Mutations in a nanobody designed against a Rhododendron GDSL esterase/lipase

The target is the GDSL esterase/lipase At5g45960-like protein from Rhododendron vialii, and the sequence used may represent one domain of it. The site is a largely helical surface near the C-terminus of that sequence, where acidic and hydrophobic side chains lie close together. The binder is a nanobody (VHH) of 120 residues. All structures and binding effects described here come from computation, and none has been measured.

Target sequence: MVRTPKEGLWVQGARKFAVNGLPPLGCIPIGITKLPPNPENTKPVKNSKCKCLEYVNDISQEFNSLLQEKLQDLESILSETKIAYIDFEESLLDAIQNPNSYGFNEVNKGCCGTGLTEIGINRTGTTPICVDASKYVFWDAAHPTEKTNEIIFTSNLPAIDDLIGN

Starting nanobody: QVQLQESGGGLVQAGGSLRLSCAASGSISSLSIMGWYRQAPGKQRELVAAISRHGVTIYANSVKGRFTISRDNAANTVYLQMNSLKPEDTAVYYCNVRDFTIFFGPSEYWGQGTQVTVSS

Structure prediction before any mutation:
């Protein structure tokens, strides 16, 4: 169970760093709930299921591209430094776009509460949860389930191995 | 502390099969990834296959379609079914458990290794 995946940057020694990229922010349930379906906000999407907000995904993708460039620059400047980039964007998009490959039934809302607005480590007691969190990409409106975190870490094992020398 | 006990290695003819197993004793977390690495003489250790608690898998390209990883969570045991073995699969096979927490770097544990030899 993932309660607060505030992860996830870890450091092995003074010279080895793992840096997490942003998830596709336009696919996060609270982003979909709170942000307009398109930047103009004058043509509501009718009769469609909740879809990722592509204009928001463009923002997170641009951030991740710039982050990777800066990490490469930093690694080239700092002697004996290795930096691994952990690709949350690709891994999470794959799970959302190919849910049957992972056994997911729900990619648009979290297991906790309504799954559209609920966020936080401080939820207790009376908040309803879904029957089986392993069928959900998201635990709440912003955080992945344990199974989704497993997908992310498993797909990034080669980068982690390269960083730590395995 | 987690201890890993491998078994199932040995000598086999090309085209044959072996099944490796690795039992973990001690406590491992819900975010553990269990897997197999191998090292042939003079080569770097390489990932063969890994599996998460919920059955998410990754395979090296060189073994995809021939090897199958599986996991018994109640027994904390990982298995590697190796079919259609080739001489280039000859290596020491190491069980690995990587326990992802919010700490810097994952905790990791290695078995002592089991020799797999594939004769031509």
């Amino acid at each position: 169970m993932v309660r607060t995946p505030k992860e996830g940057l870890w450091v092995q020694g003074a010279r080895k760093f793992a840096v997490n990229g942003l998830p596709p922010l336009g696919c996060i349930p609270i982003g979909i709930t709170k942000l307009p379906p398109n930047p103009e906000n004058t043509k509501p999407v009718k009769n469609s299921k909740c879809k990722c907000l592509e204009y928001v995904n463009d923002i997170s993708q641009e951030f991740n591209s710039l982050l990777q460039e800066k990490l490469q620059d930093l690694e080239s400047i700092l002697s004996e430094t290795k930096i691994a980039y952990i690709d949350f964007e690709e891994s999470l998009l794959d799970a959302i776009q190919n849910p049957n490959s992972y056994g997911f039934n729900e990619v648009n809302k979290g297991c906790c509460g309504t799954g559209l607005t609920e966020i936080g480590i401080n939820r207790t007691g009376t908040t309803p949860i879904c029957v089986d969190a392993s069928k959900y990409v998201f635990w709440d409106a912003a955080h992945p389930t344990e199974k989704t975190n497993e997908i992310i870490f498993t797909s990034n094992l080669p980068a982690i191995d390269d960083l730590i020398g395995n | 502390q987690v201890q890993l006990q491998e078994s199932g290695g040995g000598l086999v003819q090309a085209g044959g099969s072996l099944r490796l197993s690795c039992a973990a004793s001690g406590s491992i977390s819900s975010l553990s990834i269990m897997g197999w690495y191998r090292q042939a003489p003079g080569k770097q250790r390489e990932l063969v296959a890994a599996i998460s608690r919920h059955g998410v898998t990754i395979y090296a390209n060189s073994v995809k379609g021939r090897f199958t990883i599986s996991r018994d969570n109640a027994a904390n045991t990982v298995y590697l079914q190796m079919n259609s073995l080739k001489p280039e699969d000859t290596a020491v096979y190491y069980c690995n458990v990587r326990d992802f927490t919010i700490f810097f770097g994952p905790s990791e544990y290695w078995g002592q290794g089991t020799q797999v030899t594939v004769s031509s």

Residues are numbered sequentially along each chain, without an antibody numbering scheme. In the starting model, binder S30, S52 and H54 form hydrogen bonds at target E146 or E150, while binder Y37 and R98 engage target D161. Between these acidic points, binder I33, V56, I58 and F100 cover a patch comprising target I151, F153, T154, P158 and I160. Each candidate is made from the best design so far and compared with it.

The first candidate carries H54->V in CDR2, and the predicted effect is strongly negative. The histidine lies against target E146, K147 and E150, and hydrogen bonds to E150 through both its backbone and its side chain. With valine, no reliable binding arrangement emerges. A short hydrocarbon side chain can neither donate a hydrogen bond nor span the same charged surface, which plausibly explains the loss. H54 is retained.

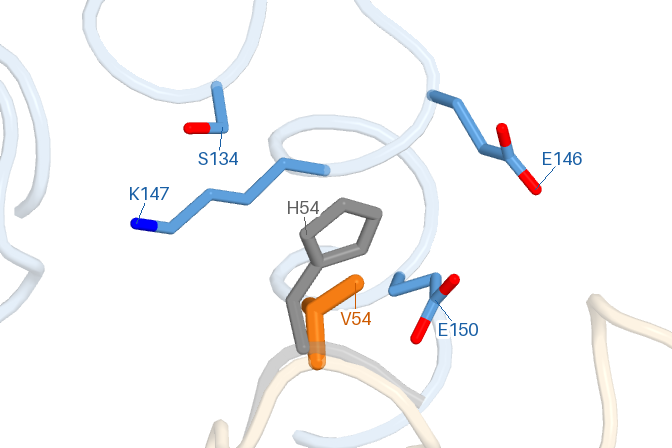
H54->V beside target E146, K147 and E150, with the old side chain in gray, the new one in orange and target residues in blue. Here and below, any dashes link polar atoms that lie close in one sampled model; the text goes by what most predictions agree on, which may be fewer bonds.

With V56->I + I58->K, both in CDR2, the modelled interface improves. Binder V56 touches target I151 and T154, and the longer isoleucine keeps these while also reaching Y102 and K147. At position 58, lysine rests on target T154 and P158 as isoleucine did, presumably through the hydrocarbon part of its side chain. Fuller coverage at 56 is an attractive explanation, although neither mutation is tested alone. Both are carried forward.

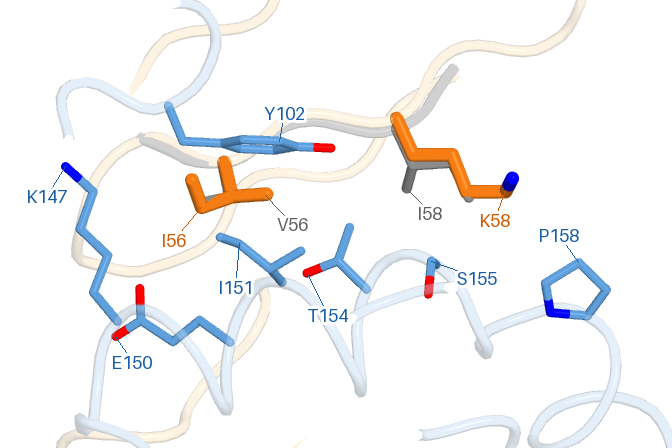
V56->I + I58->K with target Y102, K147, I151, T154 and P158.

The candidate L31->Q + H54->R is much less likely to bind, by the model. Binder L31, in CDR1, only grazes target E146, N149 and E150 in the best design so far, whereas H54 remains hydrogen bonded to E150. The variant cannot be placed on the target with confidence. Arginine might seem suited to nearby glutamates, but it is longer than histidine and could approach target K147. Together with the valine result, this suggests a need for histidine's particular shape and bonding geometry, though Q31 may share the blame. Neither mutation is kept.

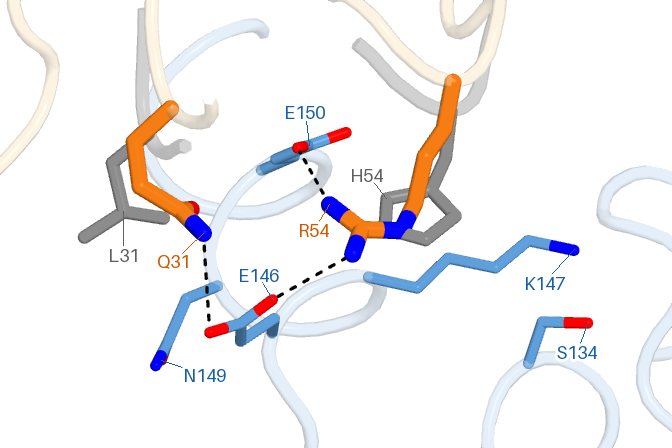
L31->Q + H54->R near target E146, K147, N149 and E150.

For S52->A + F104->G, the predicted effect is positive. In CDR2, alanine gives up the serine's hydrogen bond to target E150 but stays in contact with that residue. In CDR3, F104 has no persistent partner by this stage, and glycine merely brushes target W10. The serine hydroxyl is evidently dispensable in this combination, but the contacts do not explain the gain or show which mutation produces it. The pair enters the best design so far.

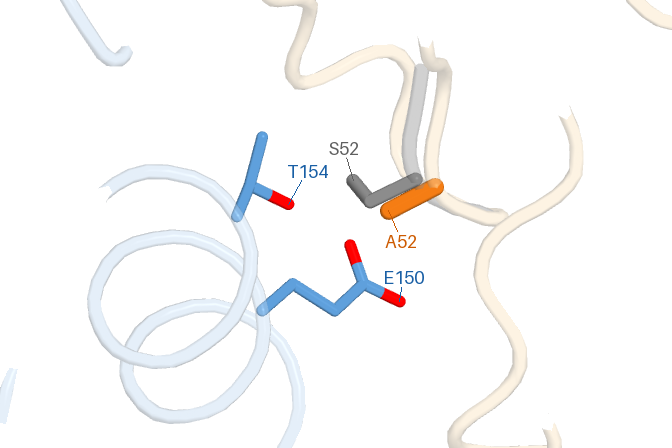
S52->A next to target E150 and T154.

The CDR3 pair F100->H + G104->Y leaves the predicted binding essentially unchanged. Binder F100 covers target F153 and I160, while the more polar histidine keeps only F153. Y104 finds no lasting partner in place of the glycine's faint contact with target W10. The nanobody also shifts: its R98 gains contact with target F153, its S30 loses the hydrogen bond to E146, and its I33 leaves T154 and L157. This rearrangement offers no net advantage and is not adopted.

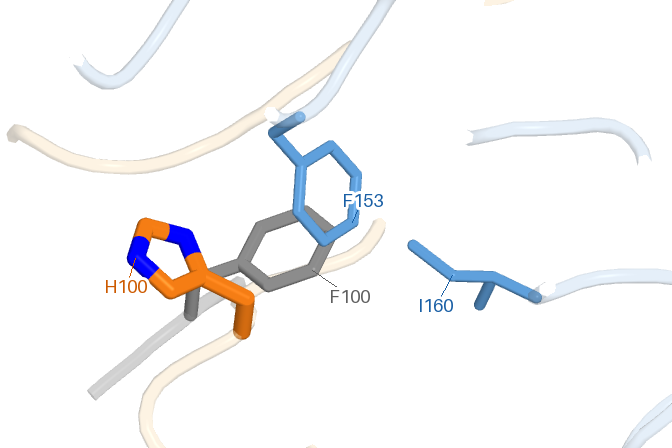
F100->H with target F153 and I160.

On introducing A52->N + F103->L, the modelled interface deteriorates sharply. Binder A52 sits directly against target E150, whereas F103 in CDR3 makes no consistent contact, and the variant has no dependable bound model. Since serine and alanine both fit at 52, the larger asparagine may crowd this part of the interface. An effect of L103 on the loop cannot be excluded. Both mutations are discarded.

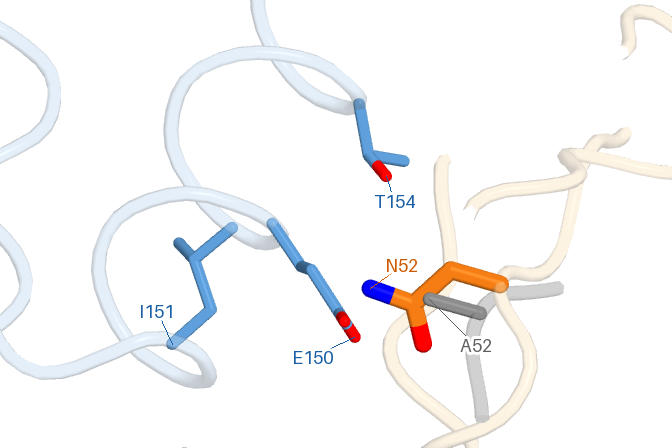
A52->N near target E150, I151 and T154.

G105->E, in CDR3, has a neutral predicted effect. Neither glycine nor glutamate keeps a contact with the target, so the added charge probably faces solvent. The glycine stays.

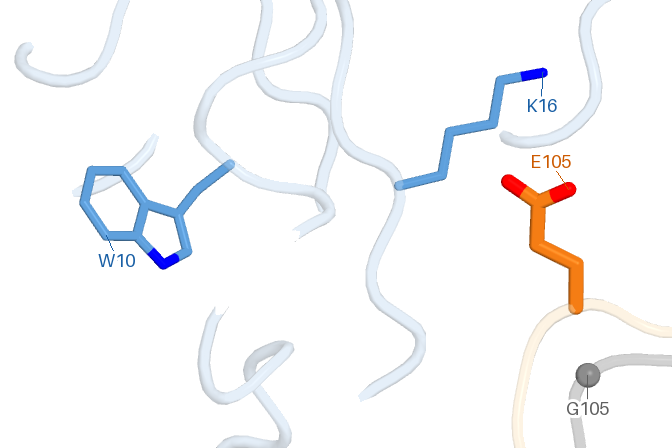
G105->E with target W10 and K16.

A50->K, in CDR2, makes the nanobody far less likely to bind, by the model. The alanine lies just within reach of target L157, and no trustworthy complex is obtained with lysine. A long, charged side chain probably lacks both room and a compensating partner beside this hydrophobic residue. A light contact therefore need not mean that a position is free to vary. A50 is retained.

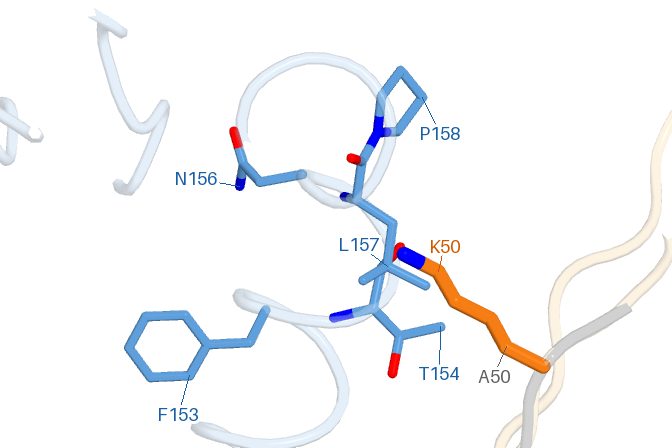
A50->K, laid onto the earlier design's pose, near target F153, T154, L157 and P158.

With F103->W, the modelled interface is about as good as before. The phenylalanine has no regular partner, and the larger indole only skims target P5. Extra aromatic surface seems to offer little at this edge of CDR3, and the mutation is dropped.

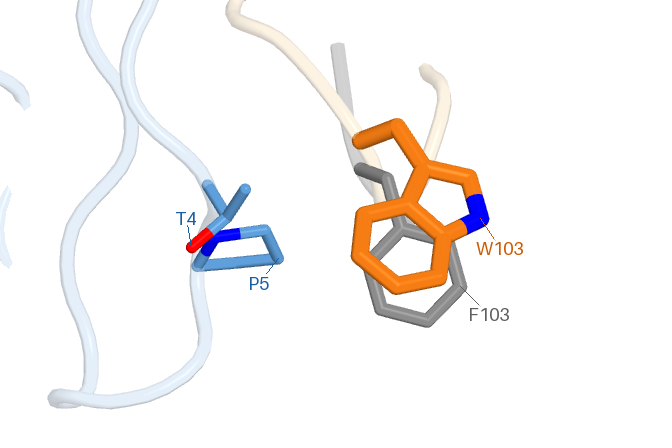
F103->W beside target T4 and P5.

The predicted effect of R98->K, at the base of CDR3, is positive. Arginine forms a salt bridge with target D161. Lysine preserves that bridge and additionally lies against target L157 and I160. Its slimmer side chain appears to suit a place where an acid adjoins hydrophobic residues, with the methylene groups covering the latter and the amine meeting the carboxylate. As the only mutation in this candidate, it accounts for the gain and is carried forward.

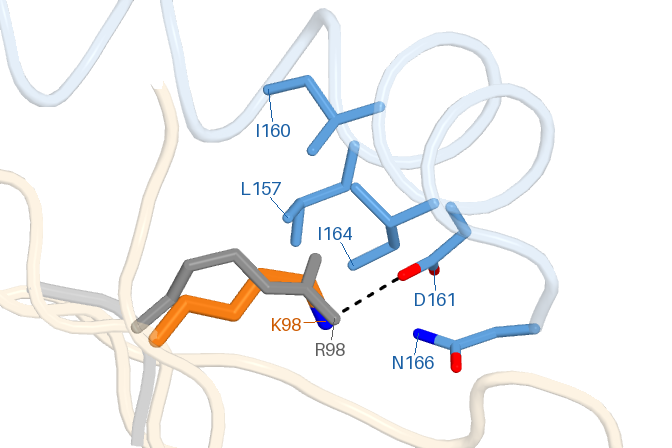
R98->K with target L157, I160 and D161.

P106->L + E108->D, both in CDR3, produces no appreciable change in predicted binding. Binder P106 is in marginal contact with target I160, and leucine instead settles on I164. Binder E108 hydrogen bonds to target N166 but sits near the like charge of D161. Aspartate avoids that close approach and touches I164, while losing the hydrogen bond. These gains and losses may offset one another, and the pair is not kept.

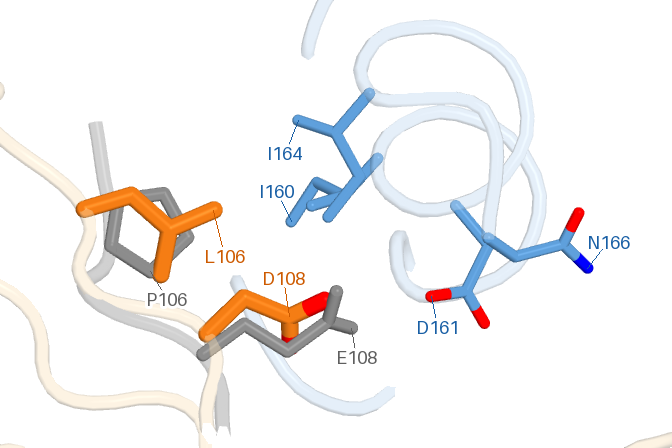
P106->L + E108->D with target I160, D161, I164 and N166.

The candidate T57->I + E108->D is about as likely to bind as the best design so far, by the model. At CDR2 position 57, threonine and isoleucine alike only graze target T154. Here D108 keeps the hydrogen bond to target N166 and is no longer close to D161. Easing that apparent repulsion brings no evident benefit in this pair, which is set aside.

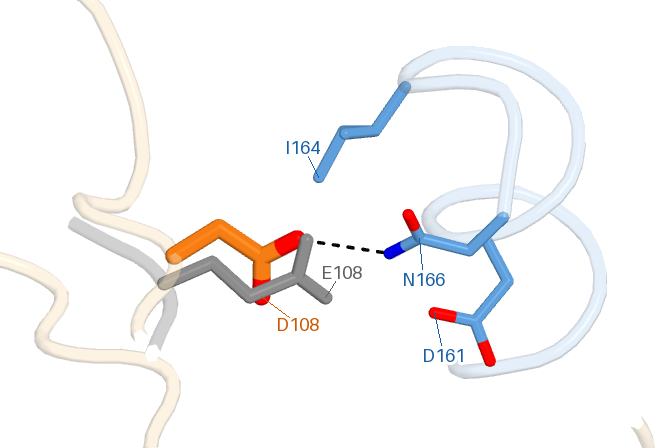
E108->D near target D161, I164 and N166.

For T101->D + E108->D, the predicted effect is again neutral. CDR3 position 101 makes no sustained contact as threonine or aspartate. Binder D108 both bonds to target N166 and touches I164, without the close approach to D161. The local contacts look favorable, but the design as a whole does not advance, so neither mutation is adopted.

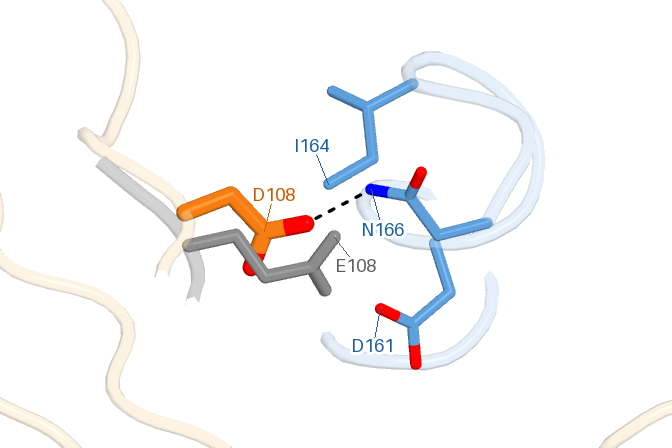
E108->D with target D161, I164 and N166.

With E108->D alone, the modelled interface neither improves nor deteriorates. Aspartate again keeps the bond to target N166, adds I164 and stays clear of D161. Elsewhere, binder F100 gains contact with target P5 and binder P106 with W10. The consistent results across its variants suggest that either acid serves at 108 and that the nearby like charge costs little. E108 remains.

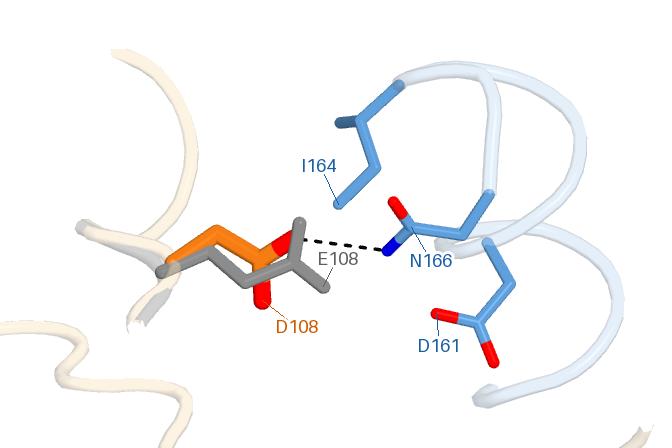
E108->D alongside target D161, I164 and N166.

T101->D + P106->L makes no clear difference to predicted binding. Position 101 still has no steady partner, and leucine again trades the proline's slight contact with target I160 for contact with I164. Reaching I164 from either 106 or 108 thus appears to add little. The pair is not kept.

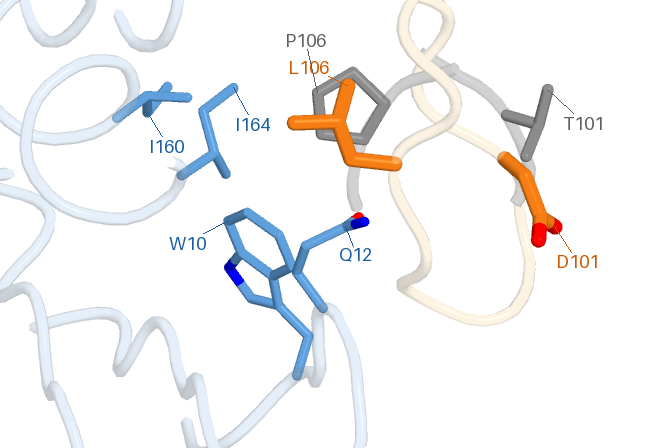
T101->D + P106->L with target W10, Q12, I160 and I164.

The best design overall is the candidate that introduced R98->K, which carries S52->A + V56->I + I58->K + R98->K + F104->G relative to the start. By the model, it is far more likely to bind than the starting nanobody, and its interface is predicted with confidence.

Final nanobody: QVQLQESGGGLVQAGGSLRLSCAASGSISSLSIMGWYRQAPGKQRELVAAIARHGITKYANSVKGRFTISRDNAANTVYLQMNSLKPEDTAVYYCNVKDFTIFGGPSEYWGQGTQVTVSS

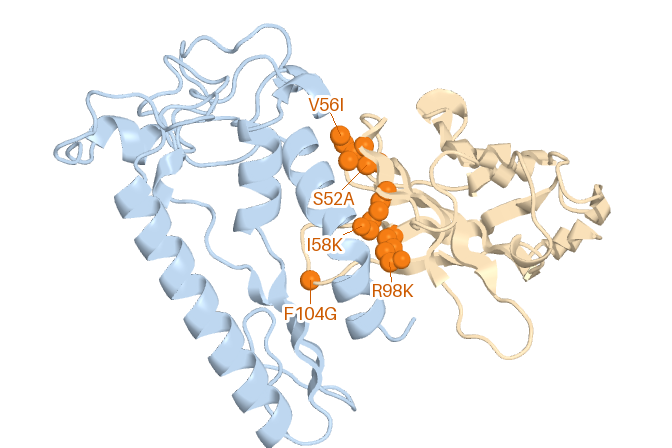
The whole final complex, with the target in pale blue, the binder in pale orange and the side chains that differ from the start as orange spheres.

The predictions favor a binder that pairs the target's acidic residues with well-fitted polar groups and covers the hydrophobic surface between them. At target E146 and E150, they favor histidine at binder position 54, supported by the hydrogen bond from S30, with a small residue at 52. At target D161, they favor lysine over arginine at 98, alongside the hydrogen bond from framework Y37. In between, binder L31, I33 and F100 cover target F153 and its neighbors, while I56 and K58, favored as a pair, extend over Y102, I151, T154 and P158.

The changes to avoid, on these predictions, are replacing H54, placing a long charged residue at 50 and, less certainly, enlarging 52. The substitutions tried at binder 57, 101, 105, 106 and 108, and tryptophan at 103, are tolerated without predicted gain, even where they add contacts at the rim of the site.